# Designing a minibinder against a Chitinophaga DUF3006 protein

The starting design is a helical minibinder of 92 residues that sits against a DUF3006 domain-containing protein from Chitinophaga.

Target sequence, possibly one domain of the protein: MEQFTLDFDLDGKGYIVVVTPQTMPDGTIYNARLEDLDIRFLPAEDGSLLPVSTTGADPRLLNAIATRILERVNAKNRGKDMGSIP

Starting binder: SPELEEANRLNLELVRQLTALRALKQAREEAAAAGRPASPEQLRREREMLLSLRESLTAFIEKYKGDPEKFANALEFPEKNLRRVRRDLAAQ

Co-folded model of the target and the binder:
């Protein structure tokens, strides 16, 4: 699974996060890079993504990144033929 | 694959440039909210960054659009941001 970029706003601030999936036998790990910060997201049994401990990281930001990774992955699996409508 | 690795590296360069542009725009918006409007020099700098980004984003898309199945993920971010850059330039 190839690298992708998230581009979103949270609390009026824009974030650009480069995500590099790493395929493992037990599931895919998602390595997220935000400027100089690296965050690893591990798959959980319930389908959510759990960040590896990043002391002091804003939990709302971590959750926003995890949610958008899953939305992107699920959209790629289901919506390849969906057009963009203004 | 070596082509995908190169596309990812070039994408990181685009991400750096876009991050710098967004930081400049955010600083301008914060200053304006505090009663300090942007100087003509700051506005020229933003326009120069927008023009440079338009060229870089366009070149990236042209380089990889011929094989969209291989580069679909790599193209999504530049295509989205080229539309934004074009919109920003038209608004000036």
């Amino acid at each position: 699974m190839e690298q992708f970029t998230l581009d979103f706003d949270l609390d009026g601030k824009g974030y650009i996060v480069v995500v590099t999936p790493q395929t493992m036998p037990d599931g895919t790990i998602y390595n997220a890079r935000l400027e100089d910060l690296d965050i690893r997201f591990l798959p959980a049994e319930d389908g959510s993504l759990l960040p590896v401990s990043t002391t002091g990281a804003d939990p709302r930001l971590l959750n926003a990144i995890a949610t958008r990774i899953l939305e992107r992955v699920n959209a790629k699996n289901r919506g390849k033929d969906m057009g963009s409508i203004p | 694959s070596p082509e995908l690795e190169e596309a990812n590296r070039l994408n990181l360069e685009l991400v750096r440039q876009l991050t710098a542009l967004r930081a400049l725009k955010q600083a301008r918006e914060e200053a304006a909210a505090a009663g300090r409007p942007a100087s003509p020099e700051q506005l020229r700098r933003e326009r120069e960054m927008l023009l440079s980004l338009r060229e870089s984003l366009t070149a990236f898309i042209e380089k990889y659009k011929g094989d969209p199945e291989k580069f679909a993920n790599a193209l999504e971010f530049p295509e989205k941001n080229l539309r934004r850059v074009r919109r920003d330039l038209a608004a000036q």

All structures and binding outcomes here are computed, not measured.

On binder helix 1, N8 rests against target Q3, N11 hydrogen-bonds to target T5, and L12 and V15 cover a hydrophobic strand patch formed by target I16 and V18. On helix 3, F77 lies across target T5, D7 and I16, while N73 and E76 meet a target helix bearing R72 and K76. Binder R22, N81 and R84 converge on the acidic target D7.

## Step 1

Problem: What do V15->I and L18->M, on binder helix 1, do?

Solution: The variant is predicted to bind worse, and has no reliable pose. V15 fitted against target I16 and V18, while L18 only grazed that I16. Isoleucine may crowd the patch, but neither swap is tested alone.

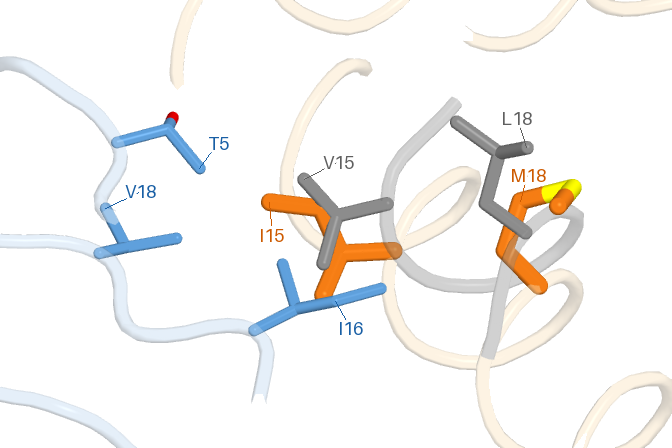
V15->I and L18->M near target T5, I16 and V18, with old side chains gray, new ones orange and target residues blue. In every panel, a dashed line is a polar contact in that particular model; the text follows the consensus of the predictions, so the two can differ.

## Step 2

Problem: How do L4->P on helix 1 and N81->H on helix 3 fare?

Solution: Predicted binding is weaker, with the binder's placement uncertain. L4 brushed target E2, and N81 hydrogen-bonded to target D7. Proline may disturb the helix, and histidine may not reproduce that bond.

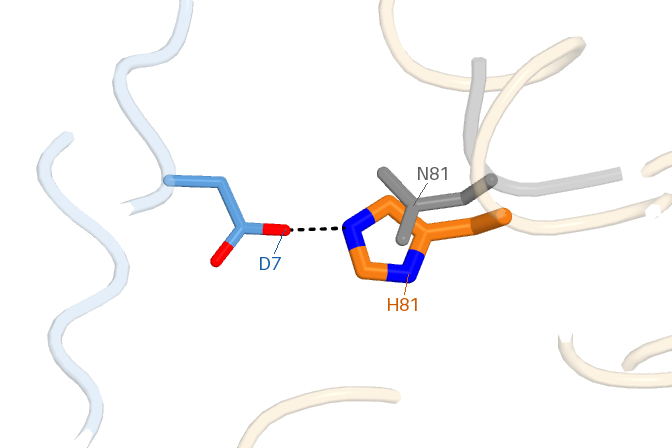
N81->H beside target D7.

## Step 3

Problem: What follows from R22->V on helix 1 and N73->S on helix 3?

Solution: The pair is predicted to be damaging, and no dependable pose emerges. R22 formed a salt bridge with target D7 and leaned on target I16; N73 touched target E2 and hydrogen-bonded to target K76. Valine lacks the charge, and serine may lack the reach.

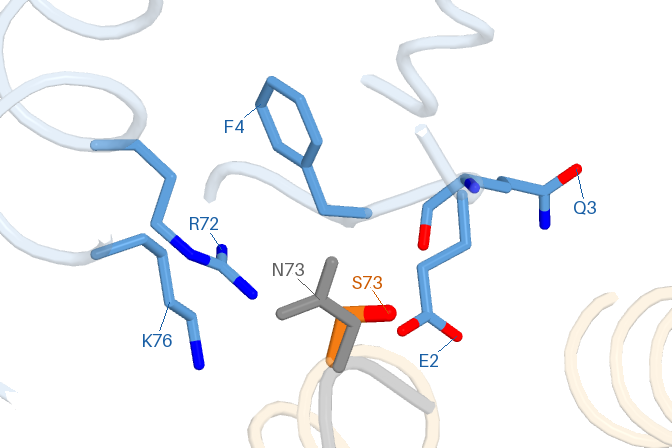
N73->S, overlaid on the earlier pose, near target E2, R72 and K76.

## Step 4

Problem: How do K25->Q on helix 1 and R86->E on helix 3 affect the design?

Solution: They are expected to reduce affinity, and leave the docking unresolved. Neither original residue held a steady target contact, so contacts do not explain this result.

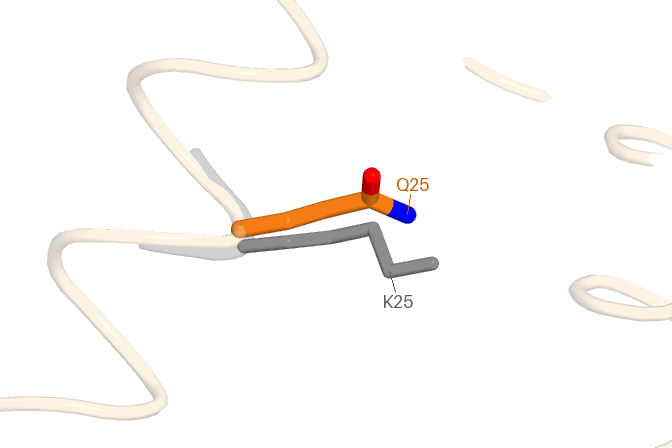
K25->Q, with no target residue near enough to draw.

## Step 5

Problem: What happens with L12->E on helix 1 and N73->E on helix 3?

Solution: Predicted binding is far stronger, and this becomes the running best. Position 12 trades hydrophobic contact with target V18 for a hydrogen bond to target Q3. Position 73 leaves target E2 and turns its hydrogen bond with target K76 into a salt bridge. Either new polar pairing could account for the gain.

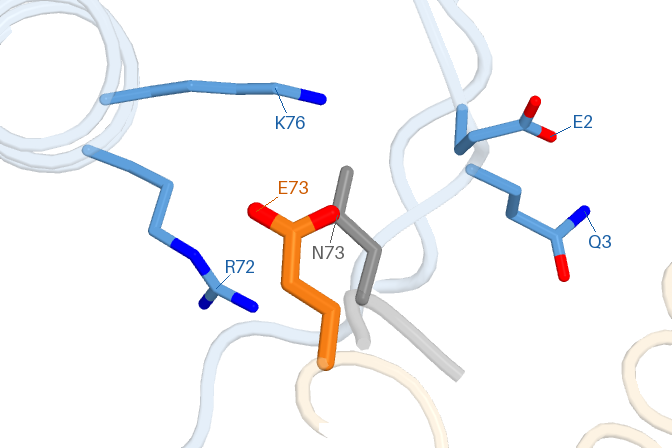
N73->E among target E2, Q3, R72 and K76.

## Step 6

Problem: How do L18->A on helix 1 and E76->Y on helix 3 compare with the running best?

Solution: The modelled interface deteriorates sharply. Position 18 still only grazes target I16, but tyrosine gives up the salt bridge to target R72, merely skimming it and target T5. Binder K80 gains packing against target D7 as F77 loses it. The missing charge pair is a likely cause.

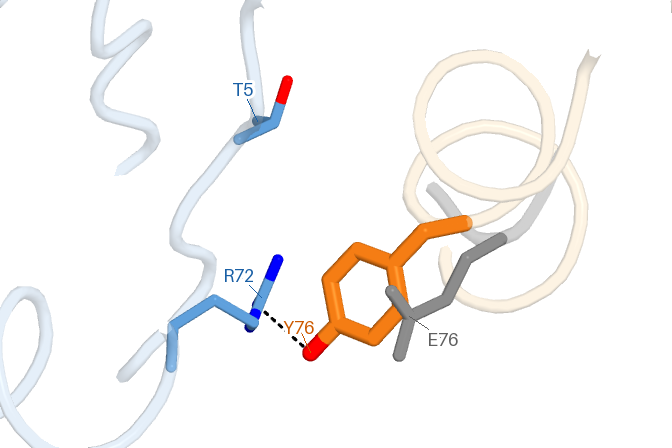
E76->Y near target T5 and R72.

## Step 7

Problem: What is the effect of N8->V on helix 1 with E73->D on helix 3?

Solution: This design is predicted to bind worse. V8 still rests on target Q3, and D73 keeps the bridge to target K76 while adding another to target R72. The contacts offer no clear reason for the decline.

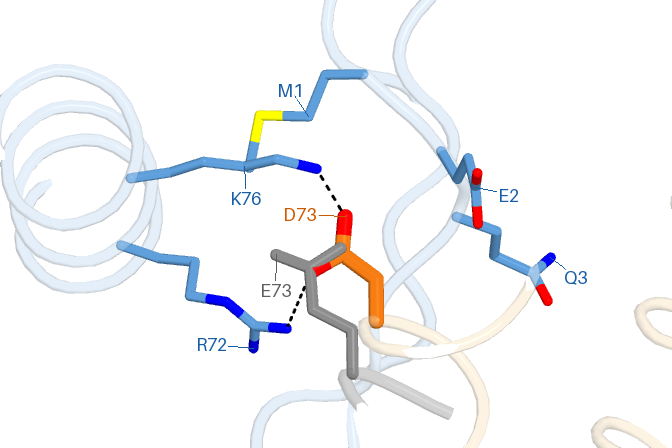
E73->D near target E2, R72 and K76.

## Step 8

Problem: Where do R22->Q on helix 1 and E76->N on helix 3 lead?

Solution: Predicted binding is much weaker, without a trustworthy pose. Neutral amides cannot form the salt bridges that R22 made with target D7 and E76 with target R72, so both helices probably lose an anchor.

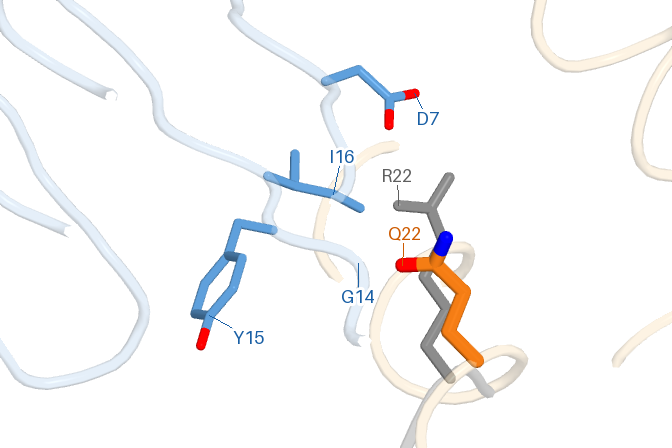
R22->Q, overlaid on the earlier pose, near target D7 and I16.

## Step 9

Problem: What do two aspartates do, E12->D on helix 1 and K80->D on helix 3?

Solution: The modelled interface deteriorates. Position 12 exchanges its hydrogen bond with target Q3 for a salt bridge to target R33. K80 hydrogen-bonded to the backbone of target D7, whereas D80 puts negative charge beside that acid. Repulsion may outweigh the new bridge.

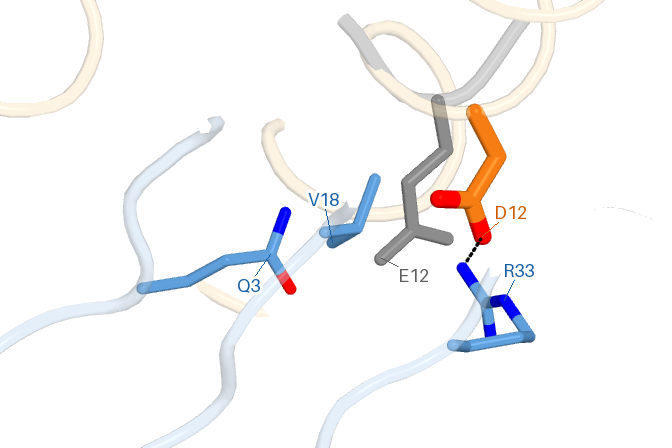
E12->D near target Q3, V18 and R33.

## Step 10

Problem: How does the design respond to E12->Y on helix 1 and R84->K on helix 3?

Solution: These swaps are expected to reduce affinity. Y12 lies against target V18 and R33 instead of bonding to target Q3, while K84 retains the salt bridge to target D7. The lost hydrogen bond may matter, or lysine may grip the acid less well than arginine.

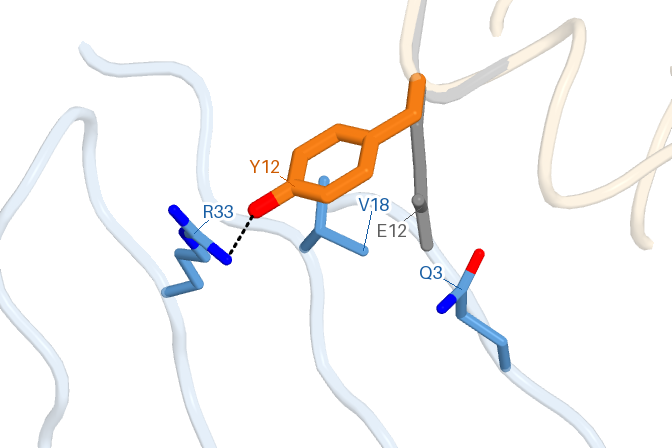
E12->Y near target Q3, V18 and R33.

## Step 11

Problem: What comes of E73->V and F77->T, both on helix 3?

Solution: Together they are predicted to be severely damaging. V73 touches target F4 in place of the bridge to target K76. The small T77 reaches target T5 but loses target D7 and I16, probably leaving a gap where the ring sat.

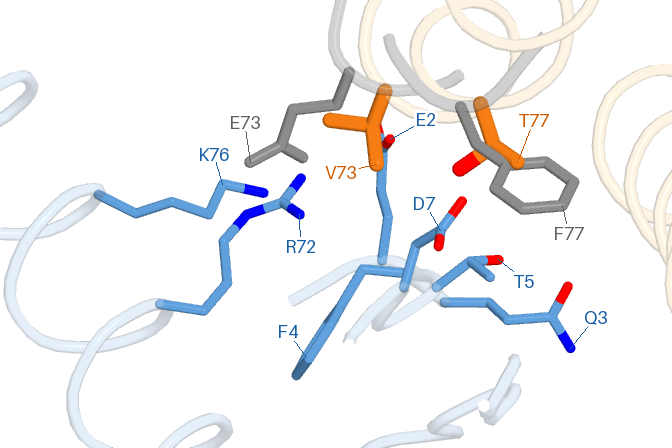
E73->V and F77->T near target F4, T5, D7 and K76.

## Step 12

Problem: What about E73->Y and E76->L, a turn apart on helix 3?

Solution: Predicted binding weakens. The salt bridges to target K76 and R72 both vanish, and neither new side chain finds a lasting partner. The basic target helix apparently gains nothing in return.

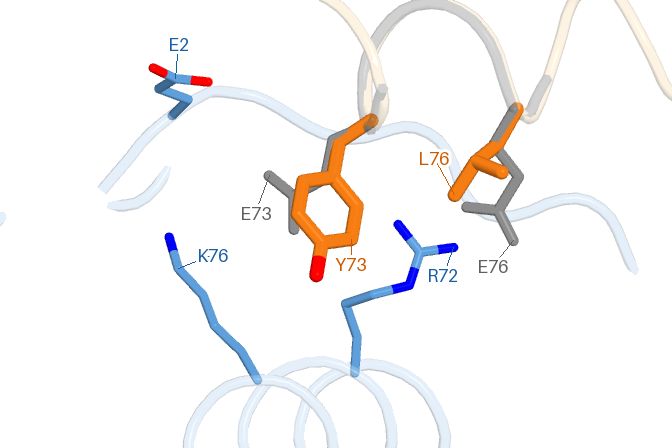
E73->Y and E76->L near target E2, R72 and K76.

## Step 13

Problem: How do N11->L and T19->V on helix 1 fare alongside E76->A on helix 3?

Solution: The variant is predicted to bind far worse and cannot be placed reliably. N11 hydrogen-bonded to target T5, T19 lay against target E35, and E76 paired with target R72. Nonpolar replacements probably suit these polar partners poorly, though the blame cannot be divided.

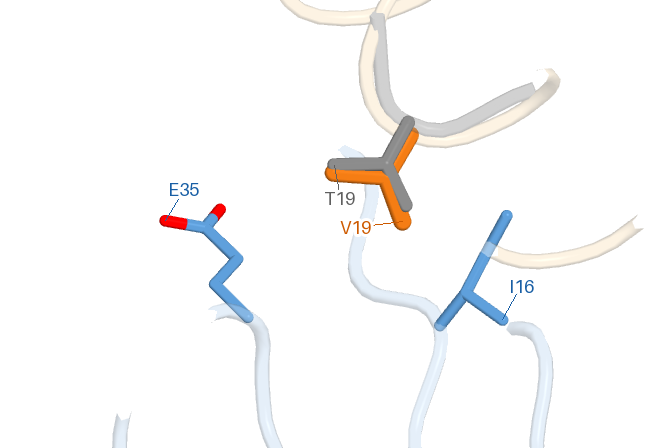
T19->V near target I16 and E35.

## Step 14

Problem: What results from F77->R and K80->N on helix 3?

Solution: Affinity is expected to fall steeply, and the pose is uncertain. F77 covered target T5, D7 and I16, and K80 bonded to the backbone of that D7. Flexible, charged arginine may substitute poorly for a flat ring, and asparagine may fall short of the backbone.

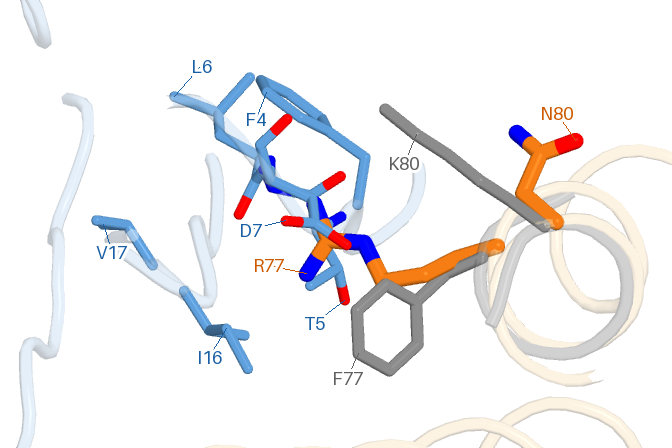
F77->R and K80->N, overlaid on the earlier pose, near target T5, D7 and I16.

## Step 15

Problem: What happens when E12->Q and R22->M on helix 1 join E73->G on helix 3?

Solution: The trio is predicted to be highly damaging, with no convincing pose. The old residues bonded to target Q3, D7 and K76, respectively. Methionine and glycine cannot form salt bridges, and glycine may also loosen the helix.

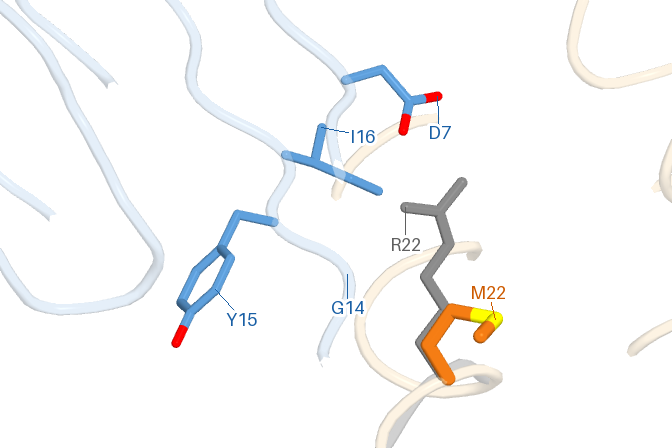
R22->M, overlaid on the earlier pose, near target D7 and I16.

## Step 16

Problem: How do E73->V and N81->Q, both on helix 3, fare?

Solution: The modelled interface improves, and both swaps enter the running best. V73 gives up the bridge to target K76 and nestles against target E2, while Q81 keeps the hydrogen bond to target D7, perhaps with better reach. Neither earns sole credit, but V73 appearing here suggests that F77->T was the main trouble in step 11.

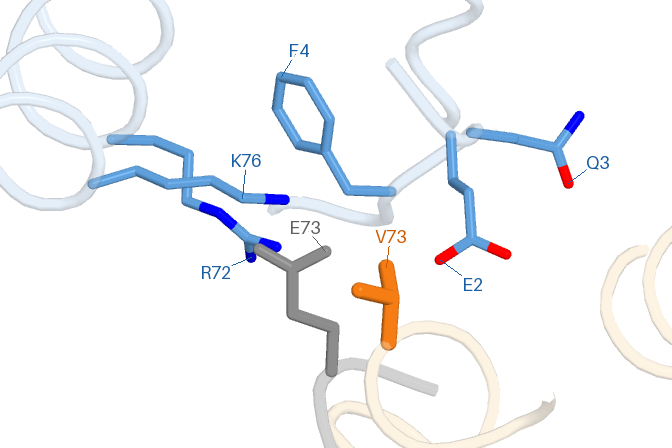
E73->V near target E2, F4 and K76.

## Step 17

Problem: What do L4->I and Q17->R on helix 1 do with I61->V on helix 2?

Solution: This variant is predicted to bind better and becomes the running best. Position 4, which by now rested against target E2, only brushes it as isoleucine. Positions 17 and 61 have no stable target contact before or after, so contacts leave the gain unexplained.

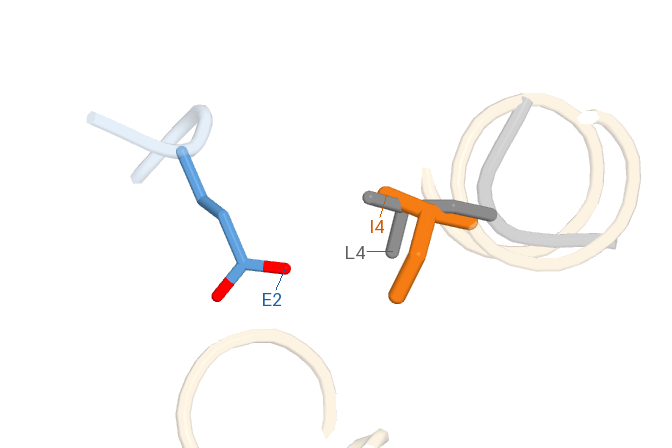
L4->I beside target E2.

## Step 18

Problem: What is the effect of E76->K and F77->A on helix 3?

Solution: Predicted binding is far weaker. The binder's new lysine lies against target R72, replacing a salt bridge with like charges. A77 touches target T5 but no longer target D7 or I16. Repulsion and lost packing plausibly both contribute.

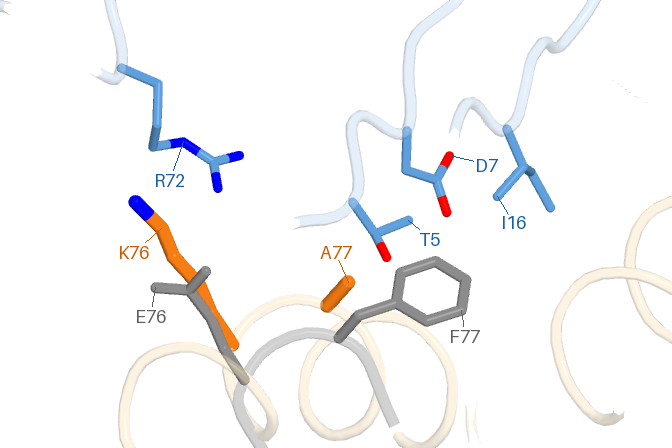
F77->A and E76->K near target T5, D7, I16 and R72.

## What this target wants from a binder

The best design comes from step 17 and is predicted to bind far better than the start. It carries L4->I, L12->E, Q17->R, I61->V, N73->V and N81->Q.

Final binder: SPEIEEANRLNEELVRRLTALRALKQAREEAAAAGRPASPEQLRREREMLLSLRESLTAFVEKYKGDPEKFAVALEFPEKQLRRVRRDLAAQ

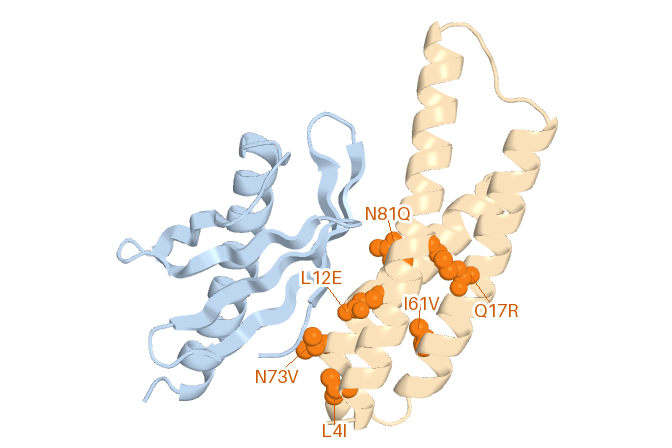
The final complex, with the target pale blue, the binder pale orange and side chains that differ from the start as orange spheres.

The predictions favor a hydrophobic center with polar partners around it. In the confidently modelled final interface, the aromatic binder F77 spans target T5, D7 and I16, and the compact V15 covers target I16 and V18. Target D7 takes positive charge from binder R22 and R84 and a hydrogen bond from Q81, while target R72 pairs with the acidic binder E76. The polar binder residues N8 and E12 meet target Q3, N11 meets target T5, and T19 meets target E35. Binder position 73 is more flexible, since glutamate and valine each appear in an improved design.

The predictions disfavor losing the ring at binder position 77, the acid at 76 or the arginine at 22, and placing an acid beside target D7. Because swaps always came in groups, each of these preferences remains an inference.